The target is the Thoeris anti-defense 2-like domain-containing protein.

Target sequence: MNIQEATKLAVEKGLCITRTGDELYKFMRIKPTDTPDCCIVFPSPEYERIAGKKISPGKRWNPKAEDLLADDWIVIGLET

Starting nanobody, numbered sequentially along the chain: QVQLQESGGGLVQAGGSLRLSCAASGSLSDDDIVGWYRQAPGKQREFVAISFYTILMYAGSVKGRFTISRDNAKNTVYLQMNSLEPEDTAVYYCNVFRNFERYWGQGTQVTVSA

Every structure and every effect on binding described here is a computational prediction, not a measurement.

## Design 1: positions 100 and 102

Changing the nanobody's Phe100 to Tyr and Arg102 to Phe, both in CDR3, is predicted to diminish binding. Phe100 normally sits in a largely hydrophobic target pocket formed by Met28, Val41, Phe42, Pro43, Tyr47, Ile55, Pro57 and Gly58. Arg102 makes salt bridges with target Asp22 and Glu66 and leans on Leu24.

The variant cannot be placed reliably on the target. Burying a hydroxyl and removing a positive charge are both plausible costs, but they cannot be separated here. The starting nanobody remains the current lead.

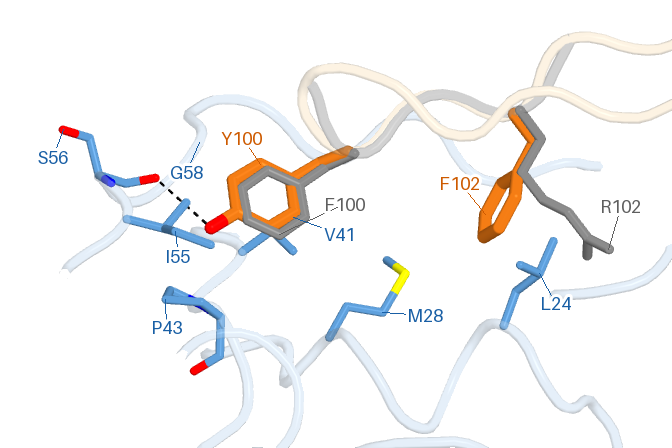
Phe100 to Tyr and Arg102 to Phe, with old side chains in gray, new ones in orange, and target residues including Leu24, Met28 and Val41 in blue. Each close-up shows one of several predicted models, with close polar atoms joined by dashes; a bond that most other predictions lack is treated as absent in the text.

## Design 2: positions 52 and 102

With Phe52 to Gly and Arg102 to Gln, predicted binding is essentially unchanged. In CDR2, glycine gives up the ring's contacts with Phe27, Tyr47 and Ile50 on the target's helices. Gln102 keeps target Leu24 but loses the salt bridges.

Neighboring residues may compensate: binder Tyr53 now reaches target Tyr47, while binder Ile55 and Phe97 reach target Phe27. Neither substitution is kept.

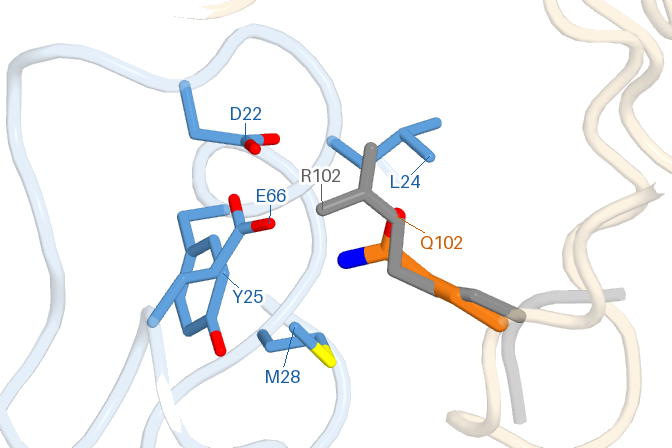
Arg102 to Gln, shown with target Asp22, Leu24 and Glu66.

## Design 3: positions 50, 52 and 100

Combining Ile50 to Phe, Phe52 to Ile and Phe100 to Leu in the binder leaves predicted affinity about the same. Phe50 rests against target Glu23, Leu24 and Phe27, where isoleucine only grazes the first two. Ile52 keeps its predecessor's partners, and Leu100 stays in the pocket but loses target Met28 and Gly58.

Binder Arg102 also trades its salt bridges for contact with target Met28. The gains and losses may cancel, and the current lead stays.

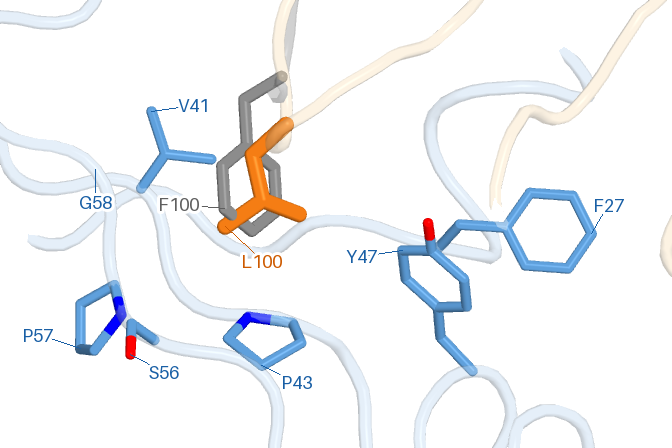
Phe100 to Leu among target Val41, Pro43, Tyr47 and Pro57.

## Design 4: position 53

Tyr53 to Trp, in CDR2, is expected to reduce affinity. Both rings lie against target Ile50 and Ala51, so the larger indole finds no new partner. The contacts do not explain the decline, and Tyr53 is retained.

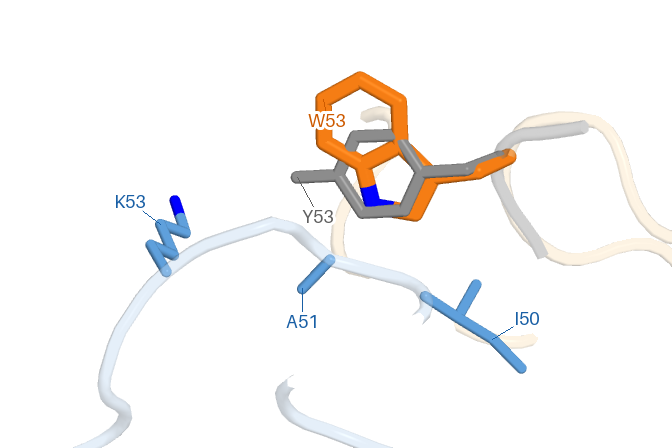
Tyr53 to Trp beside target Ile50, Ala51 and Lys53.

## Design 5: position 33

Predicted affinity decreases with Ile33 to Trp. This CDR1 isoleucine fits against the aromatic rings of target Phe27 and Tyr47, a natural setting for a compact hydrophobic side chain. Tryptophan may be too bulky there, although the variant gives no dependable bound structure to check this against. Ile33 stays.

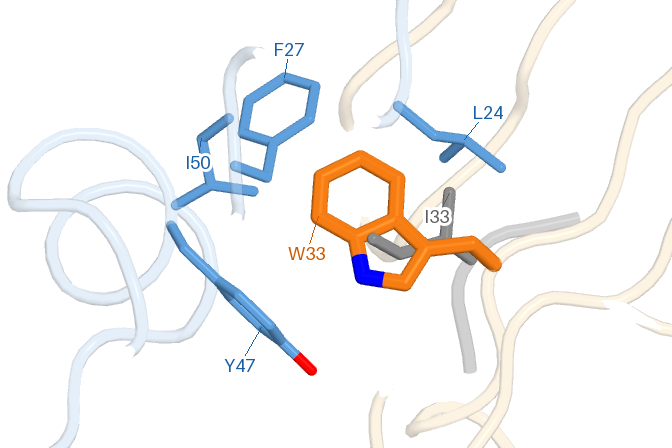
Ile33 to Trp with target Leu24, Phe27, Tyr47 and Ile50.

## Design 6: positions 31, 52 and 102

Together, Asp31 to Phe, Phe52 to Tyr and Arg102 to Phe are predicted to diminish binding sharply. In the current lead, Asp31 of CDR1 pairs with target Lys53, so this design removes the charges behind the salt bridges at both 31 and 102. It also adds a hydroxyl to a ring facing hydrophobic target residues.

How the variant would sit is uncertain, and no single substitution can be blamed. All are dropped.

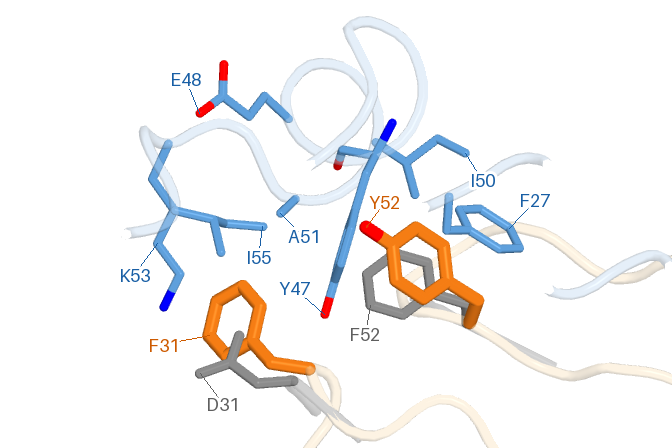
Phe52 to Tyr and Asp31 to Phe, overlaid on the earlier design's pose, with target Phe27, Tyr47, Ile50 and Lys53.

## Design 7: position 100

Predicted binding is greatly reduced by Phe100 to Ala alone. A methyl group cannot span the pocket around target Met28, Val41, Pro43 and Tyr47 as the ring does, and no convincing binding mode emerges. This suggests that the interface depends on filling the pocket, so alanine is a poor fit. It is not carried forward.

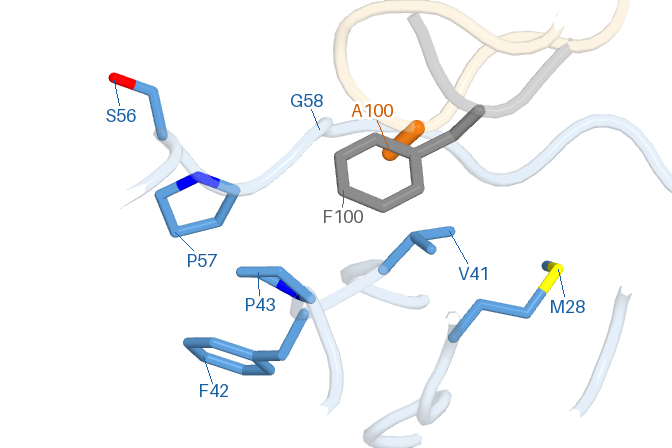
Phe100 to Ala, shown with target Met28, Val41, Phe42 and Pro43.

## Design 8: position 55

Changing the binder's Ile55 to His is predicted to boost binding. This CDR2 residue touches target Ile50 both before and after. A more polar side chain may be more comfortable here, but the contacts show no clear cause. The His55 variant becomes the current lead.

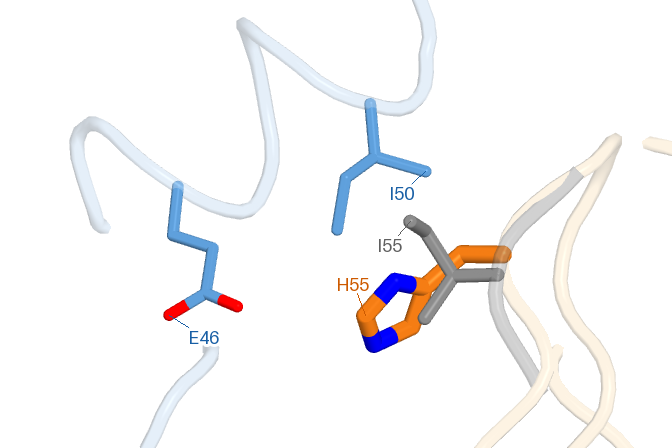
Binder Ile55 to His near target Glu46 and Ile50.

## Design 9: position 97

Phe97 to Tyr leaves predicted binding about where it is. In the current lead, this CDR3 ring touches target Leu24, Met28 and Tyr47, and tyrosine keeps only the first two.

Elsewhere, binder Ile33, Tyr37 and Met57 pick up target Leu24, Asp22 and Lys26, respectively. Meanwhile, Phe52 loses target Ala51, and Phe100 loses target Met28 and Phe42. It looks like an even trade, and the substitution is not adopted.

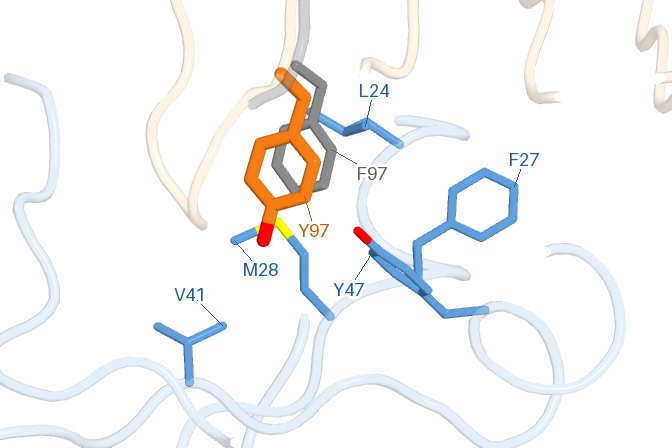
Phe97 to Tyr with target Leu24, Phe27, Met28 and Tyr47.

## Design 10: positions 52, 57 and 100

The modelled interface improves with Phe52 to Val, Met57 to Glu and Phe100 to Trp. Trp100 keeps the pocket contacts and adds a hydrogen bond to the backbone of target Ser56. Unlike a phenyl ring, an indole offers an NH donor along with its hydrophobic surface. Val52 still reaches target Phe27, Tyr47 and Ile50, though not Ala51.

Glu57 exchanges methionine's packing against target Glu23 for a salt bridge with Lys26, at the possible cost of sitting near the target's acidic Glu23 and Glu46. Among other shifts, binder Trp104 gains a hydrogen bond to target Glu66, while Phe97 loses target Tyr47. The credit cannot be divided, and all three substitutions enter the current lead.

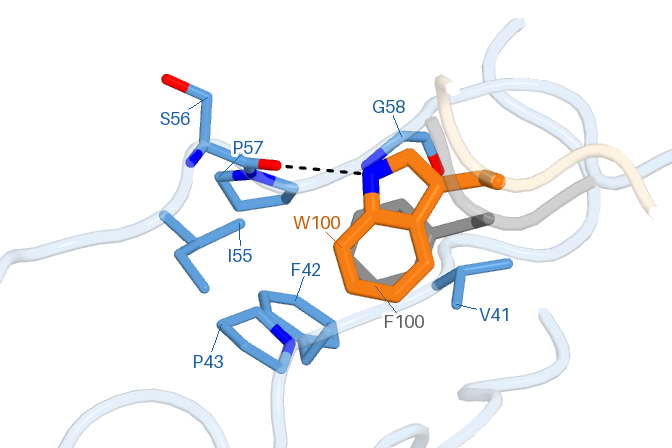
Phe100 to Trp among target Val41, Phe42, Pro43 and Ser56.

## Design 11: position 50

Binder Ile50 to Ser is expected to reduce affinity. In the current lead, the isoleucine nestles against target Glu23, Leu24 and Phe27, whereas the small, polar serine makes no lasting contact. Binder Val52 also loses target Tyr47 and Ile50, and Tyr37 loses its packing with target Asp22. The isoleucine may therefore support its neighbors as well as cover hydrophobic surface, and it is kept.

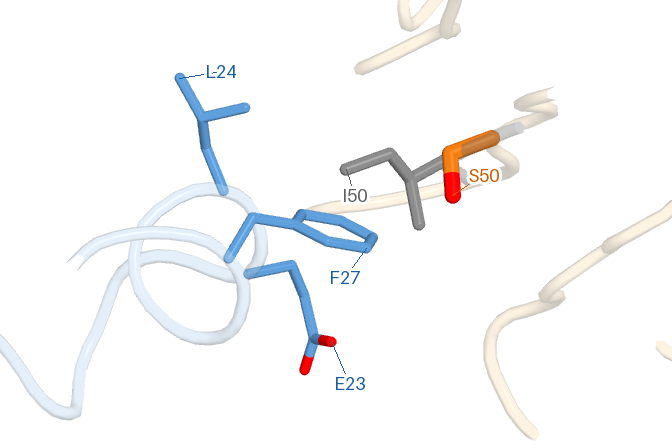
Binder Ile50 to Ser opposite target Glu23, Leu24 and Phe27.

## Design 12: positions 95 and 97

Predicted affinity increases with Asn95 to Gln and Phe97 to Leu. Asn95 has no stable target partner, while the longer glutamine just brushes target Leu24. Leu97 keeps target Leu24 and Met28, so that patch does not appear to need an aromatic ring.

Framework Tyr37 gains a hydrogen bond to the backbone of target Leu24, perhaps because the surfaces settle together differently. Although Trp100 loses target Pro57 and Arg102 loses its salt bridge to target Glu66, this design becomes the current lead.

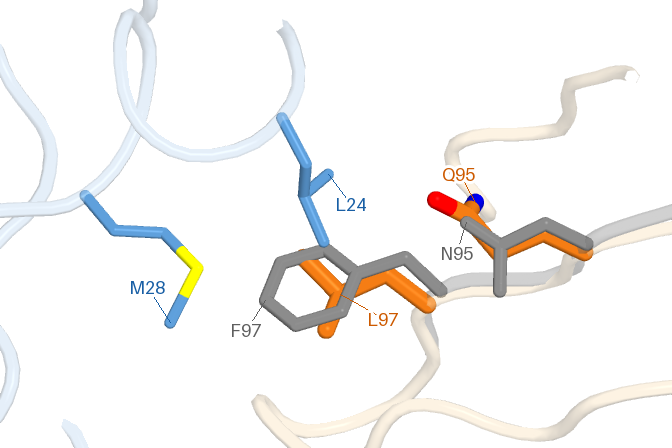
Phe97 to Leu and Asn95 to Gln beside target Leu24 and Met28.

## Design 13: positions 50 and 53

With binder Ile50 to Gly and Tyr53 to Asn, the modelled interface deteriorates severely. Glycine abandons target Leu24 and Phe27, asparagine only skims target Ile50 and Ala51, and Val52 loses target Tyr47.

Asp31 gains a backbone hydrogen bond with target Tyr47, and Arg102 regains target Glu66, but these polar contacts apparently cannot replace the lost CDR2 packing. Both substitutions are discarded.

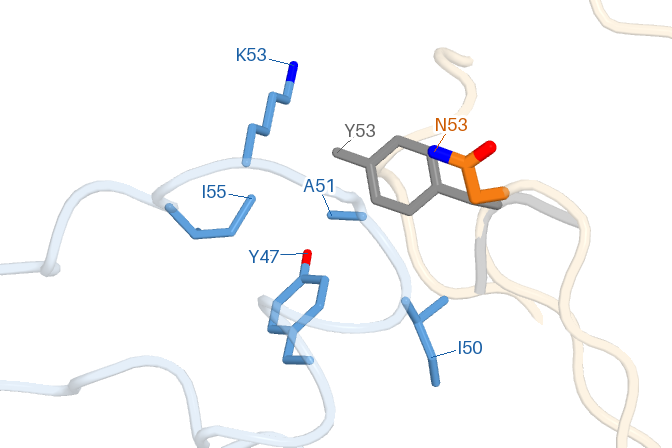
Tyr53 to Asn with target Tyr47, Ile50 and Ala51.

## Design 14: position 102

Arg102 to Asn is predicted to diminish binding. The backbone hydrogen bond with target Lys64 survives, but the short, neutral side chain loses both the salt bridge to target Asp22 and the contact with Leu24. Since glutamine keeps Leu24 and is tolerated in design 2, albeit in a different setting, reach may matter alongside charge. Arg102 remains.

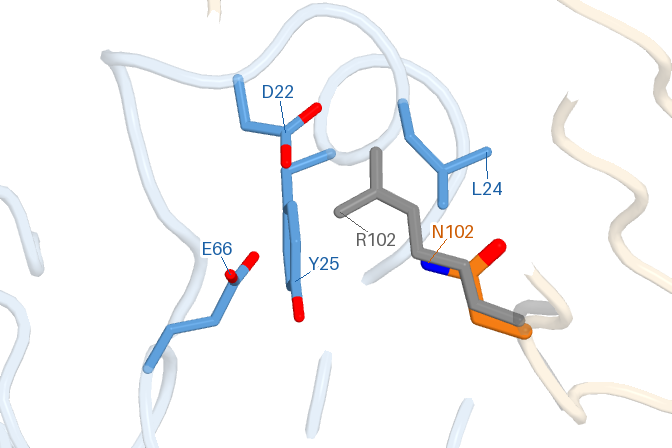
Arg102 to Asn near target Asp22, Leu24, Tyr25 and Glu66.

## Design 15: position 53

Predicted binding is effectively unchanged by Tyr53 to Phe. The ring still covers target Ile50 and Ala51 and now also touches Tyr47. The hydroxyl therefore seems dispensable, with the six-membered ring doing the work. The current lead keeps its tyrosine.

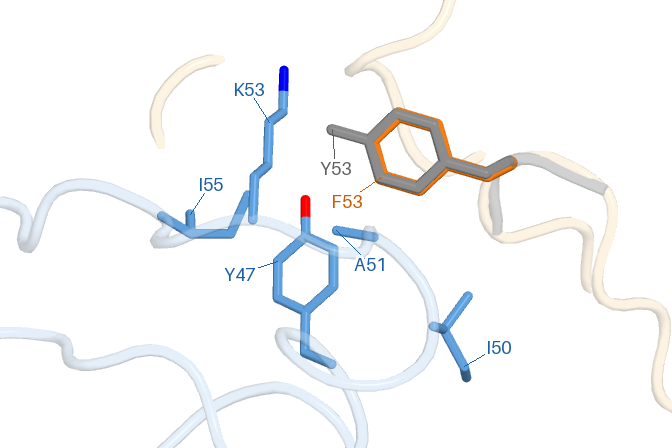
Tyr53 to Phe alongside target Tyr47, Ile50 and Ala51.

## Design 16: position 102

Arg102 to Ile is expected to reduce affinity. Isoleucine preserves contact with target Leu24 but loses the Asp22 salt bridge and the backbone hydrogen bond with Lys64. Binder Tyr37 also loses its packing against target Asp22 and its hydrogen bond to the Leu24 backbone. Hydrophobic contact alone seems insufficient in this polar neighborhood, and arginine stays.

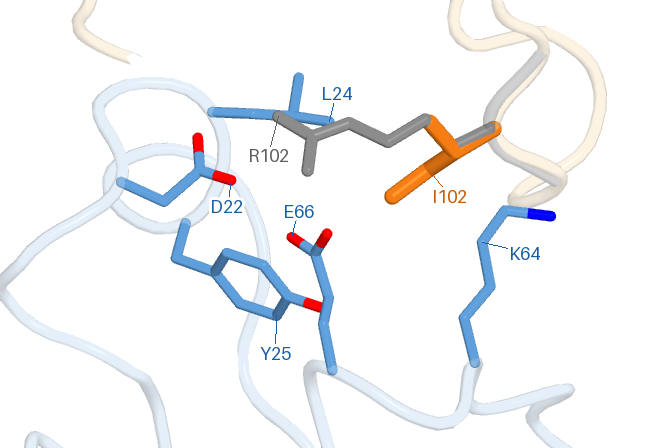
Arg102 to Ile with target Asp22, Leu24, Lys64 and Glu66.

## Design 17: positions 50 and 52

Predicted affinity decreases steeply with binder Ile50 to Phe and Val52 to Trp. Both larger residues keep the existing partners, and Phe50 adds target Glu23. The losses appear elsewhere: Tyr37 and Trp100 lose their hydrogen bonds to the target backbone at Leu24 and Ser56, and Trp100 loses target Phe42.

Phe50 is tolerated beside Ile52 in design 3, so Trp52 or the combined bulk may be shifting the binder. Neither substitution is kept.

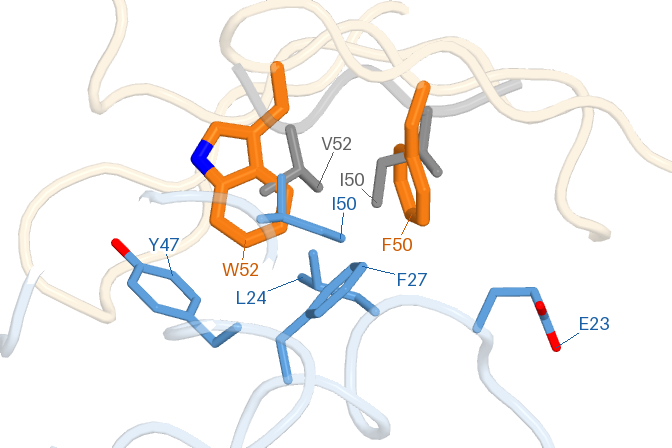
Binder Val52 to Trp and Ile50 to Phe against target Glu23, Leu24, Phe27, Tyr47 and Ile50.

## What the predictions favor

The best overall is design 12, with predicted binding greatly improved over the starting nanobody. It carries Phe52 to Val, Ile55 to His, Met57 to Glu, Asn95 to Gln, Phe97 to Leu and Phe100 to Trp.

Final sequence: QVQLQESGGGLVQAGGSLRLSCAASGSLSDDDIVGWYRQAPGKQREFVAISVYTHLEYAGSVKGRFTISRDNAKNTVYLQMNSLEPEDTAVYYCQVLRNWERYWGQGTQVTVSA

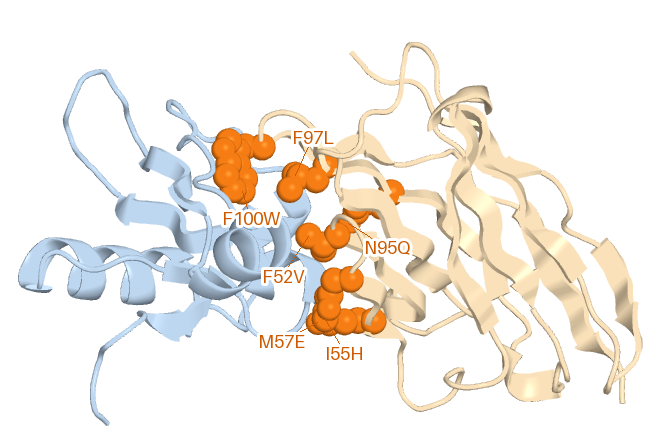
The final complex, with the target in pale blue, the binder in pale orange, and side chains that differ from the start as orange spheres.

The predictions favor a substantial hydrophobic residue at binder position 100, filling the pocket around target Met28, Val41, Pro43 and Tyr47. Tryptophan can also hydrogen bond to the backbone there. Compact aliphatic residues at 33, 50, 52 and 97 suit the target's helical surface around Leu24, Phe27 and Tyr47, while 53 does well with tyrosine or phenylalanine. Histidine at 55 is the only gain shown by a single substitution.

Around that core, the favored design pairs binder Asp31, Glu57 and Arg102 with target Lys53, Lys26 and Asp22, and adds hydrogen bonds from Tyr37, Glu101 and Trp104. The predictions argue against very small residues at 50 or 100, tryptophan at 33 or 53, large aromatics at 50 and 52 together, and short or purely hydrophobic replacements for Arg102.